# Mutating a nanobody against FliT

The target is the flagellar protein FliT from Oceanobacillus.

Target sequence: MNRIIPIYQLTESMQQLLSQDIDSHNREEVINTFQKMMEERGELLDAIAPPYTKDEDKLGKAIVHMNQDIEQKIKFIFFALKNEMKQVQQQKKSTSSYSNPYKNMQSMDGMFLDQKK

Starting nanobody, numbered sequentially along the chain: QLQLVESGGGLVQPGGSLRLSCAASGFTFSNYLMAWVRQPHGKGLEYIAQISLGGGSKYYSDSVKGRFTISRDNAKNTLYLQMNSLKPEDTAMYYCAKSLYGNEEYIEYKGQGTQVTVSS

The two are predicted to dock like this:
Amino acid sequence: MNRIIPIYQLTESMQQLLSQDIDSHNREEVINTFQKMMEERGELLDAIAPPYTKDEDKLGKAIVHMNQDIEQKIKFIFFALKNEMKQVQQQKKSTSSYSNPYKNMQSMDGMFLDQKK
Amino acid sequence: QLQLVESGGGLVQPGGSLRLSCAASGFTFSNYLMAWVRQPHGKGLEYIAQISLGGGSKYYSDSVKGRFTISRDNAKNTLYLQMNSLKPEDTAMYYCAKSLYGNEEYIEYKGQGTQVTVSS
Repeated sequence: MNRIIPIYQLTESMQQLLSQDIDSHNREEVINTFQKMMEERGELLDAIAPPYTKDEDKLGKAIVHMNQDIEQKIKFIFFALKNEMKQVQQQKKSTSSYSNPYKNMQSMDGMFLDQKK
Repeated sequence: QLQLVESGGGLVQPGGSLRLSCAASGFTFSNYLMAWVRQPHGKGLEYIAQISLGGGSKYYSDSVKGRFTISRDNAKNTLYLQMNSLKPEDTAMYYCAKSLYGNEEYIEYKGQGTQVTVSS
């Protein structure tokens, strides 16, 4: 049994999720789905340890490369969100009434972008 | 900006103990496997210990098994290595390492290191 296969499949799905066109219509759903996938993958990763077989190491190498791409994509999503929030604030200078459509992104900051607290 | 800052190295006599720390920032510490690797002067990296994301599993190389203990505090974003019964062959630069998958070939990032010297 290759213990890495379910982790690989989940990581591939995470990468595919973040590779779609993401805008204000789907951003919240994408983020929420990504958070659930991160939690599921974390449980799988916590349960494995060396020694690994050659087949497991091959998939493990692939997971590391996909995860580097995932990290870049999620950083880009946060940068795009931050810039959109600035533009929304500038457009609404004459009024203060608007809802924050991106509050779910704030809950993800601690997962990927900053751990200095 | 991603940072791993190792500390706690020094000069110690054989049989002694040291506790290394690694302060992590710039990434979500609890999402990653953490490891200690070491490099004796003029030699390659040796992968000596790893700990899973939540601490559910740990691995030690045969060279340190039974003498070293890896641990982590995810609330403080800190990785630890307790080194007991130190030997001259433990002399090396010690690095904290970040990876999603625990294999010495696929270390995604390591810090600047802290020197451990075991000498009488």

All structures and outcomes here are computed predictions, with no assay behind any ranking.

## 1. Y32L/Q50A/S57N/E108L

What happens when the starting nanobody, our first baseline, takes on Y32L/Q50A/S57N/E108L? It ranks lower and is set aside. In the baseline, binder Y32 hydrogen-bonds to target N67 and E71, binder Q50 rests on target P50, and binder S57 bonds to the backbone of target D46 and I48. Removing the charge of binder E108 near target E71 could ease repulsion, but the variant has no reliable predicted placement, so its contacts are unknown.

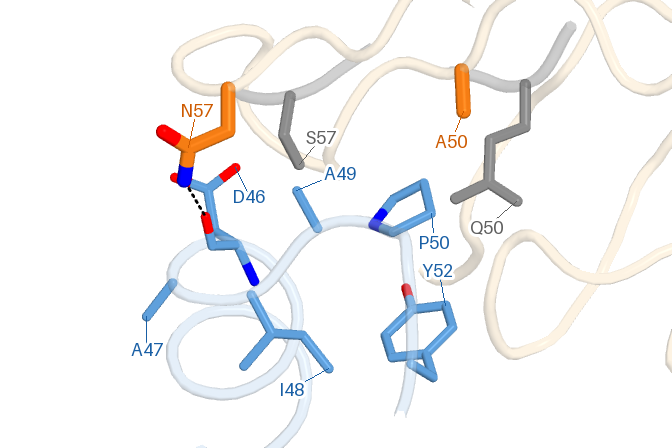
S57N and Q50A near target D46, I48 and P50, with old side chains in gray, new ones in orange and target residues in blue. Each close-up shows one of several predicted models, with close polar atoms joined by dashes; a bond that most other predictions lack is treated as absent in the text.

## 2. L100I/Y106F

Can changes as conservative as L100I/Y106F matter? They can: the variant ranks higher and becomes the baseline. Binder I100 keeps the leucine's contacts with target R41, L45, I63 and N67 and adds V64. Binder F106 lies against target D57 and K61, where the tyrosine met K61 and V64. Isoleucine's branching may fit this largely nonpolar helical surface better, though either mutation could be responsible.

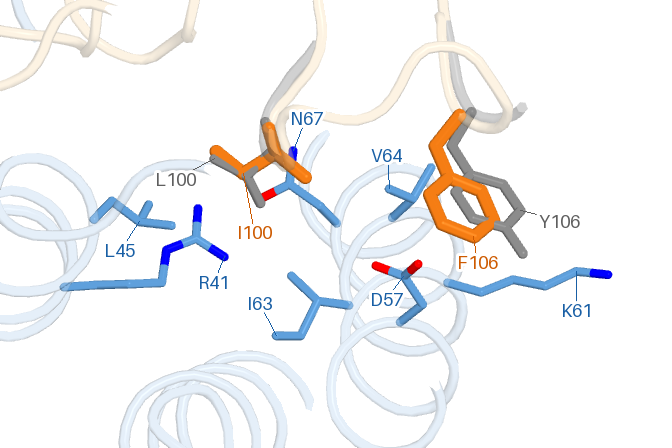
L100I and Y106F among target R41, L45, D57, K61, I63, V64 and N67.

## 3. Y32I/I100E

How does the interface take Y32I/I100E? The design ranks far lower, with no dependable pose, and is dropped. Isoleucine cannot make the hydrogen bonds that binder Y32 offers target N67 and E71. Glutamate at binder position 100 would also bring a charge against target L45, I63 and V64, a likely cost.

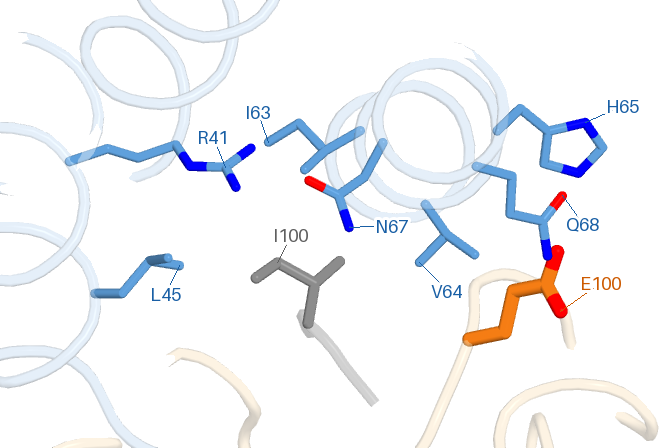
I100E laid onto the earlier design's pose, beside target R41, L45, I63 and V64.

## 4. G56Y/S57V/I100V/F106Y

What about G56Y/S57V/I100V/F106Y? This set ranks far lower, and the baseline stays. Binder G56 and S57 both hydrogen-bond to target D46 beforehand. Tyrosine restricts the backbone more than glycine, while valine lacks serine's hydroxyl and has less reach than isoleucine. Any of these might matter, but the variant's placement is too uncertain to tell.

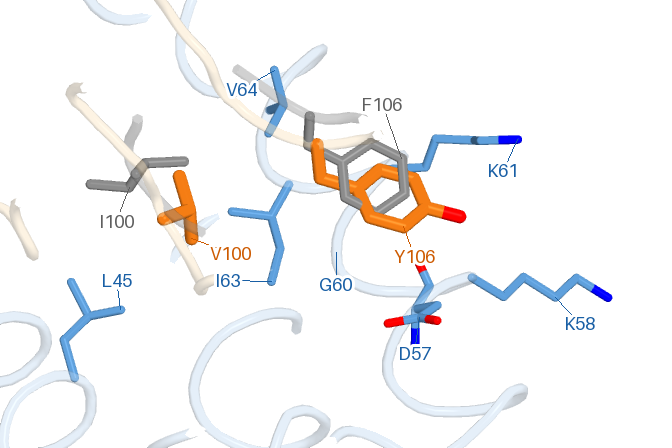
I100V and F106Y with target L45, D57, K61, I63 and V64.

## 5. Q50Y/L53Y/G102P/F106L

Is there room for Q50Y/L53Y/G102P/F106L? Apparently not, since the variant ranks far lower, finds no convincing pose and is discarded. In the baseline, binder L53 fits against target G42 and L45, binder Q50 and G102 lie by target P50, and binder F106 meets target D57 and K61. The tyrosines may crowd the surface, or proline may distort its loop.

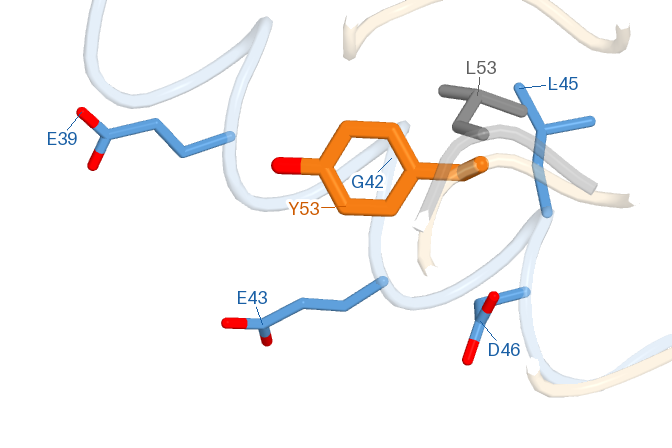
L53Y near target G42, E43, L45 and D46.

## 6. S52V/G56K/Y59T/Y101F

Where does S52V/G56K/Y59T/Y101F land? It ranks lower and is not kept. Binder V52 still touches target D46, but the hydrogen bonds to that residue from binder positions 52, 55, 56 and 57 disappear. Binder F101 stays against target I4, Y52 and G60, without the hydroxyl to bond to D57, and binder T59 still meets target P50. The lost polar contacts are a plausible cause.

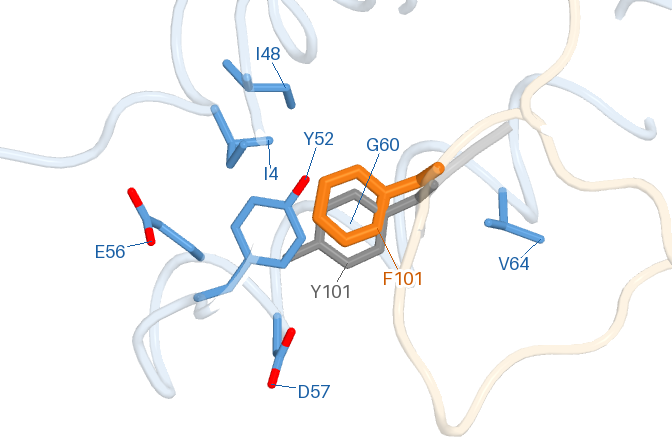
Y101F among target I4, I48, Y52, D57 and G60.

## 7. N103I

How much can N103I do alone? It ranks far lower, leaving the baseline in place. Binder N103 hydrogen-bonds to target D57, whereas the isoleucine variant cannot be placed with confidence. A branched, oily side chain probably sits poorly beside that carboxylate, or strains the binder's loop.

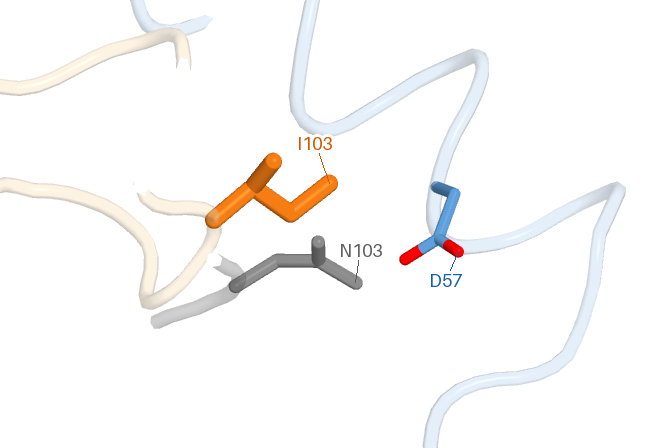
N103I beside target D57.

## 8. S52G/Y101F

What follows from S52G/Y101F, which takes a hydroxyl from each position? The result ranks far lower and is dropped. Glycine cannot reproduce the side-chain bonding of binder S52 to target D46, nor phenylalanine that of binder Y101 to target D57. These bonds may help seat the nanobody, though no trustworthy pose emerges to show it.

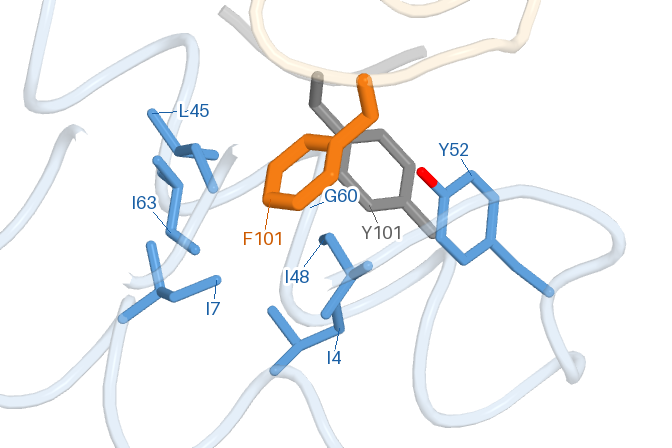
Y101F with target I4, I7, L45, I48, Y52 and I63.

## 9. G54R/G55E/Y59N/E108D

Do the charges in G54R/G55E/Y59N/E108D move the ranking? It stays about level, and the baseline is retained. Binder R54 keeps the backbone bond to target D46, and binder N59 still rests on target P50. Binder E55 loses its bond to target D46, binder S52 and S57 release that residue's backbone, and binder D108 only grazes target V64. A bond gained between binder Y101 and the backbone of target E56 may compensate, but the contacts do not fully explain the tie.

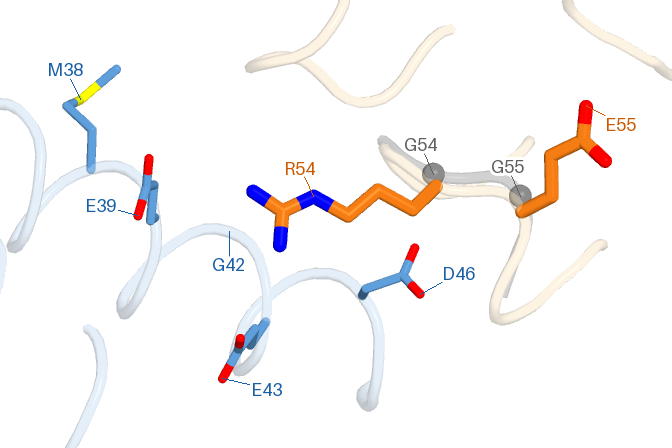
G54R and G55E near target E39, G42, E43 and D46.

## 10. G54Y

And if G54Y puts a large ring where there is no side chain? The design ranks higher and takes over as the baseline. Binder Y54 preserves the backbone bond to target D46 and now lies against target G42 and D46. Binder S57 gains bonds to the backbone of target D46 and I48, although binder F106 leaves target D57. Glycine leaves an open patch on the target helix, which the ring plausibly covers.

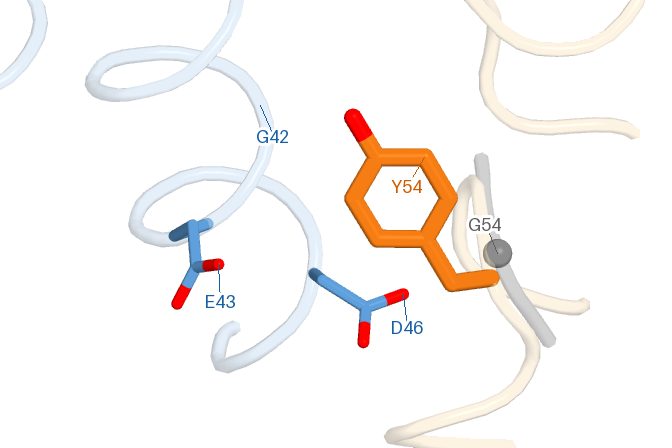
G54Y beside target G42, E43 and D46.

## 11. S52N

Does S52N, one polar residue for another, make a difference? Yes, it ranks far lower and is rejected. Binder S52 bonds to both the side chain and backbone of target D46, while N52 bonds to the backbone of target L45, D46 and I48. The nanobody shifts, binder T28 gains a bond to the backbone of target D109, and binder S57 loses its bonds to target D46. In this setting, the longer side chain seems to unsettle the loop.

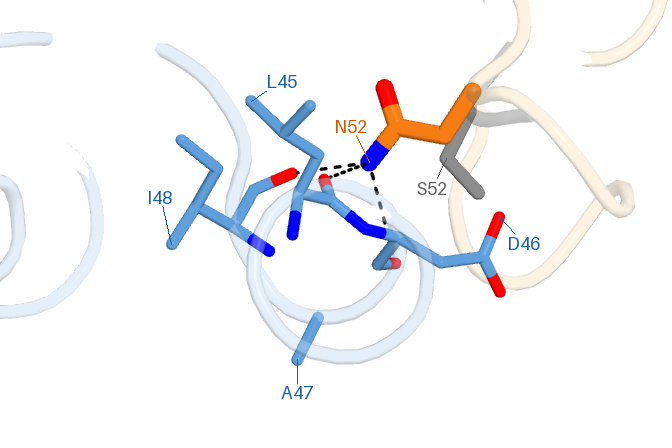
S52N with target L45, D46 and I48.

## 12. Y54V

Can valine stand in for the ring in Y54V? No, the variant ranks far lower, so tyrosine stays. The backbone bond from binder position 54 to target D46 survives, but its packing against target G42 and D46 is gone. Binder G55 and S57 also lose backbone bonds to that aspartate, while binder F106 regains target D57. Valine is probably too short to cover the patch, and its branching may disturb the turn.

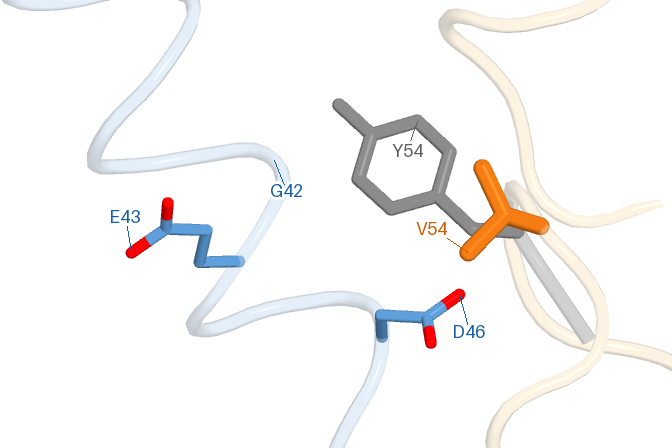
Y54V beside target G42, E43 and D46.

## 13. L33H/S52N

What does the pair L33H/S52N do? It ranks lower and is not adopted, though it falls less than S52N alone. Binder L33 has no lasting target contact, whereas H33 touches target L45 and bonds to the backbone of L45 and I48. Binder N52 holds target D46 as serine does. The pose moves, taking binder Y54 off target G42 and breaking the bonds from binder G55 and G56 to target D46. Histidine appears to offset part of the asparagine's cost.

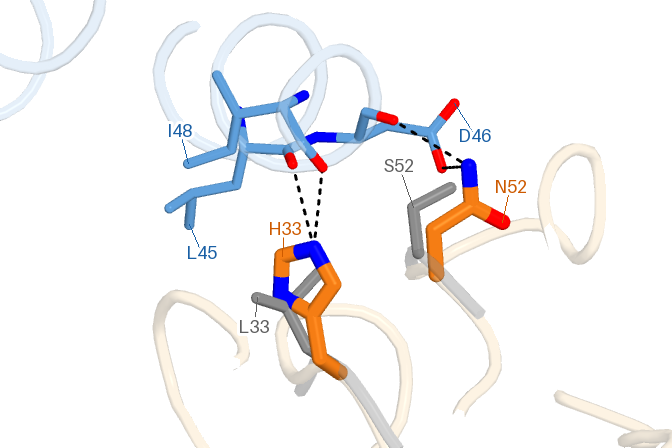
S52N and L33H near target L45, D46 and I48.

## 14. N103K

Does a positive charge from N103K help beside target D57? The design ranks lower, and the baseline holds. Binder K103 trades the asparagine's hydrogen bond for packing and a salt bridge with that aspartate, while binder E108 loses touch with target V64. The bridge may not repay the cost of immobilizing lysine and stripping water from it.

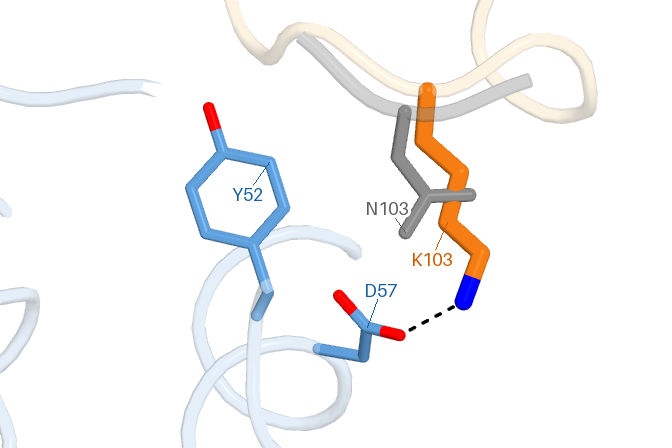
N103K with target Y52 and D57.

## 15. L33H/S52N/Y59L/N103G

How does L33H/S52N/Y59L/N103G fare? It ranks higher, and the whole set passes into the baseline. The pose shifts, with much the same gains and losses as in trial 13, and binder H33 now also leans on target I48. Binder L59 takes over the tyrosine's contact with target P50, and binder T28 reaches target M38. Binder G103 gives up the bond to target D57 and only brushes target P50 and Y52.

The difference from trial 13 is Y59L/N103G, so one or both turn the result around. Leucine may suit the proline ring, or glycine may free the loop to settle.

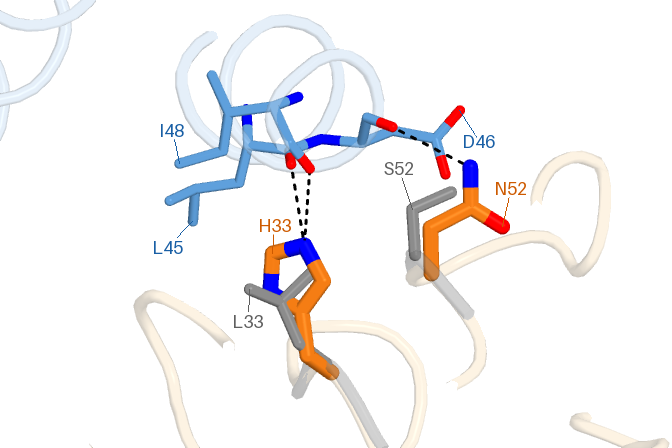
S52N and L33H beside target L45, D46 and I48.

## 16. Q50Y/I100Q

What comes of Q50Y/I100Q? It ranks far lower, lacks a reliable pose and is left behind. In the baseline, binder I100 nestles among target R41, L45, V64 and N67, and binder Q50 touches target P50. Glutamine may be too polar for the first site, as glutamate may be in trial 3. However, Q50Y also appears in trial 5 and could contribute.

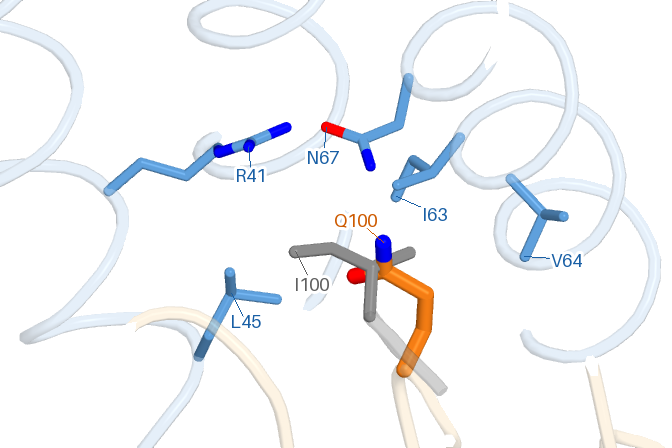
I100Q laid onto the earlier design's pose, among target R41, L45, V64 and N67.

## 17. L53P/L59Y/I100L/F106Y

What if L53P/L59Y/I100L/F106Y adds a proline while restoring three starting residues? The variant ranks lower and is not carried forward. Binder P53 has no backbone NH, and it loses both the bond to target D46 and the contact with G42. In the altered pose, binder Y59 leaves target P50, and binder L100 meets only target L45 and I63. Binder Y106 bonds to target D57 but loses target Y52, G60 and K61. These losses seem to outweigh gains such as binder Y54 reaching target G42 and E43.

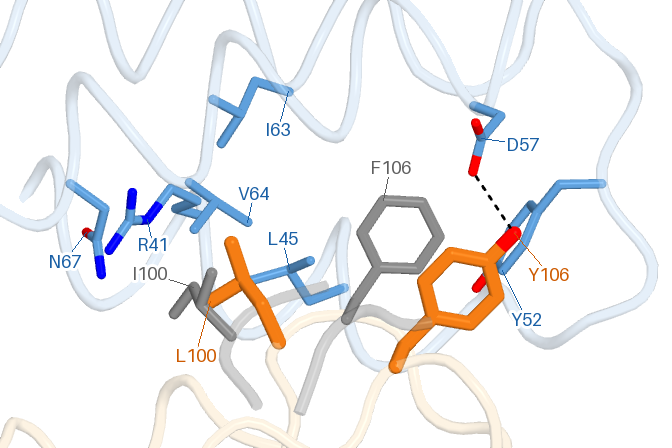
I100L and F106Y with target L45, Y52, D57, I63 and V64.

## 18. H33F/S57G/L59Y/E104P

Which way does H33F/S57G/L59Y/E104P go? It ranks lower, so the baseline is unchanged. Binder F33 still touches target L45 and I48 but cannot bond to their backbone as histidine does. Binder N52 picks up those bonds and loses its own to the side chain of target D46. Binder Y59 remains on target P50, and binder positions 57 and 104 make little or no contact either way. The rearranged bonding may explain the drop, though H33F is not tested alone.

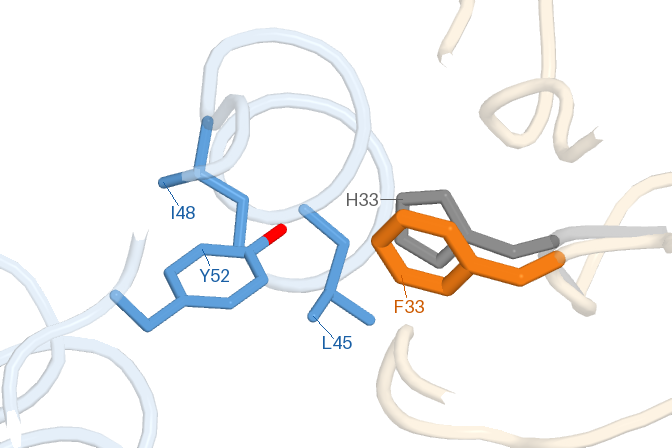
H33F near target L45, I48 and Y52.

## 19. F27M/Y32L/L53H/E108W

What should we expect from F27M/Y32L/L53H/E108W? It ranks far lower, with no credible placement, and is discarded. Binder F27 only skims target G110 beforehand, and tryptophan removes a like charge near target E71 while adding bulk by V64. Leucine forfeits the bonds from binder Y32 to target N67 and E71, and histidine would bring polarity against target G42 and L45. Their separate effects remain unknown.

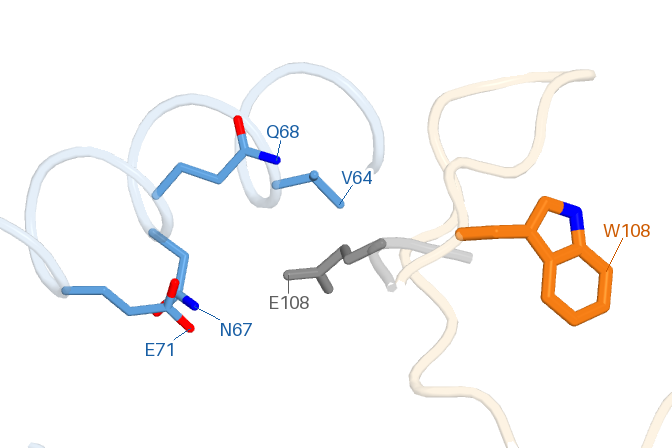
E108W laid onto the earlier design's pose, near target V64, N67, Q68 and E71.

## What FliT wants from a binder

The best design comes from trial 15 and ranks far higher than the start, with a confidently predicted interface. It carries L33H/S52N/G54Y/Y59L/L100I/N103G/Y106F.

Final sequence: QLQLVESGGGLVQPGGSLRLSCAASGFTFSNYHMAWVRQPHGKGLEYIAQINLYGGSKLYSDSVKGRFTISRDNAKNTLYLQMNSLKPEDTAMYYCAKSIYGGEEFIEYKGQGTQVTVSS

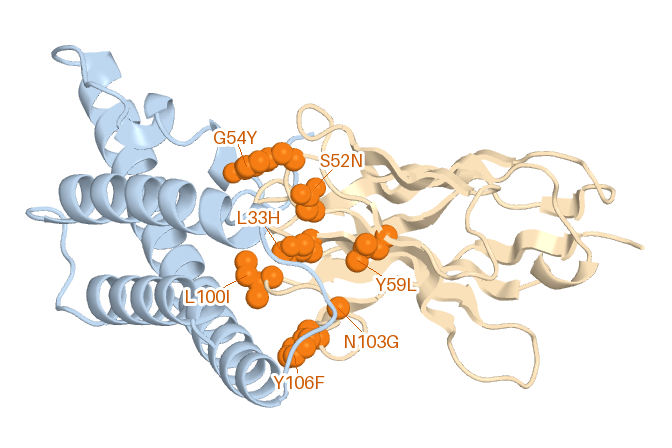
The whole final complex, with the target in pale blue, the binder in pale orange and side chains that differ from the start as orange spheres.

The predictions favor a nonpolar center, with binder I100 against target R41, L45, V64 and N67. Aromatic rings extend it: binder Y101 lies among target I4, I48, Y52, G60 and I63, and binder F106 covers target Y52, D57, G60 and K61.

Around target D46, they favor backbone hydrogen bonds from binder L53 and Y54, with the ring at 54 supported by single mutations. Binder H33 bonds to the nearby target backbone and binder N52 to the aspartate itself, but this pair comes out ahead only alongside L59 and G103. At the other edge, binder Y32 bonds to target N67 and E71, and binder K98 forms a salt bridge with that glutamate.

The predictions weigh most directly against valine at binder position 54, isoleucine or lysine at 103, and S52N alone. With less certainty, because the mutations come in groups, they also disfavor polar residues at 100, replacing L53, and giving up the tyrosine at 32 or 101.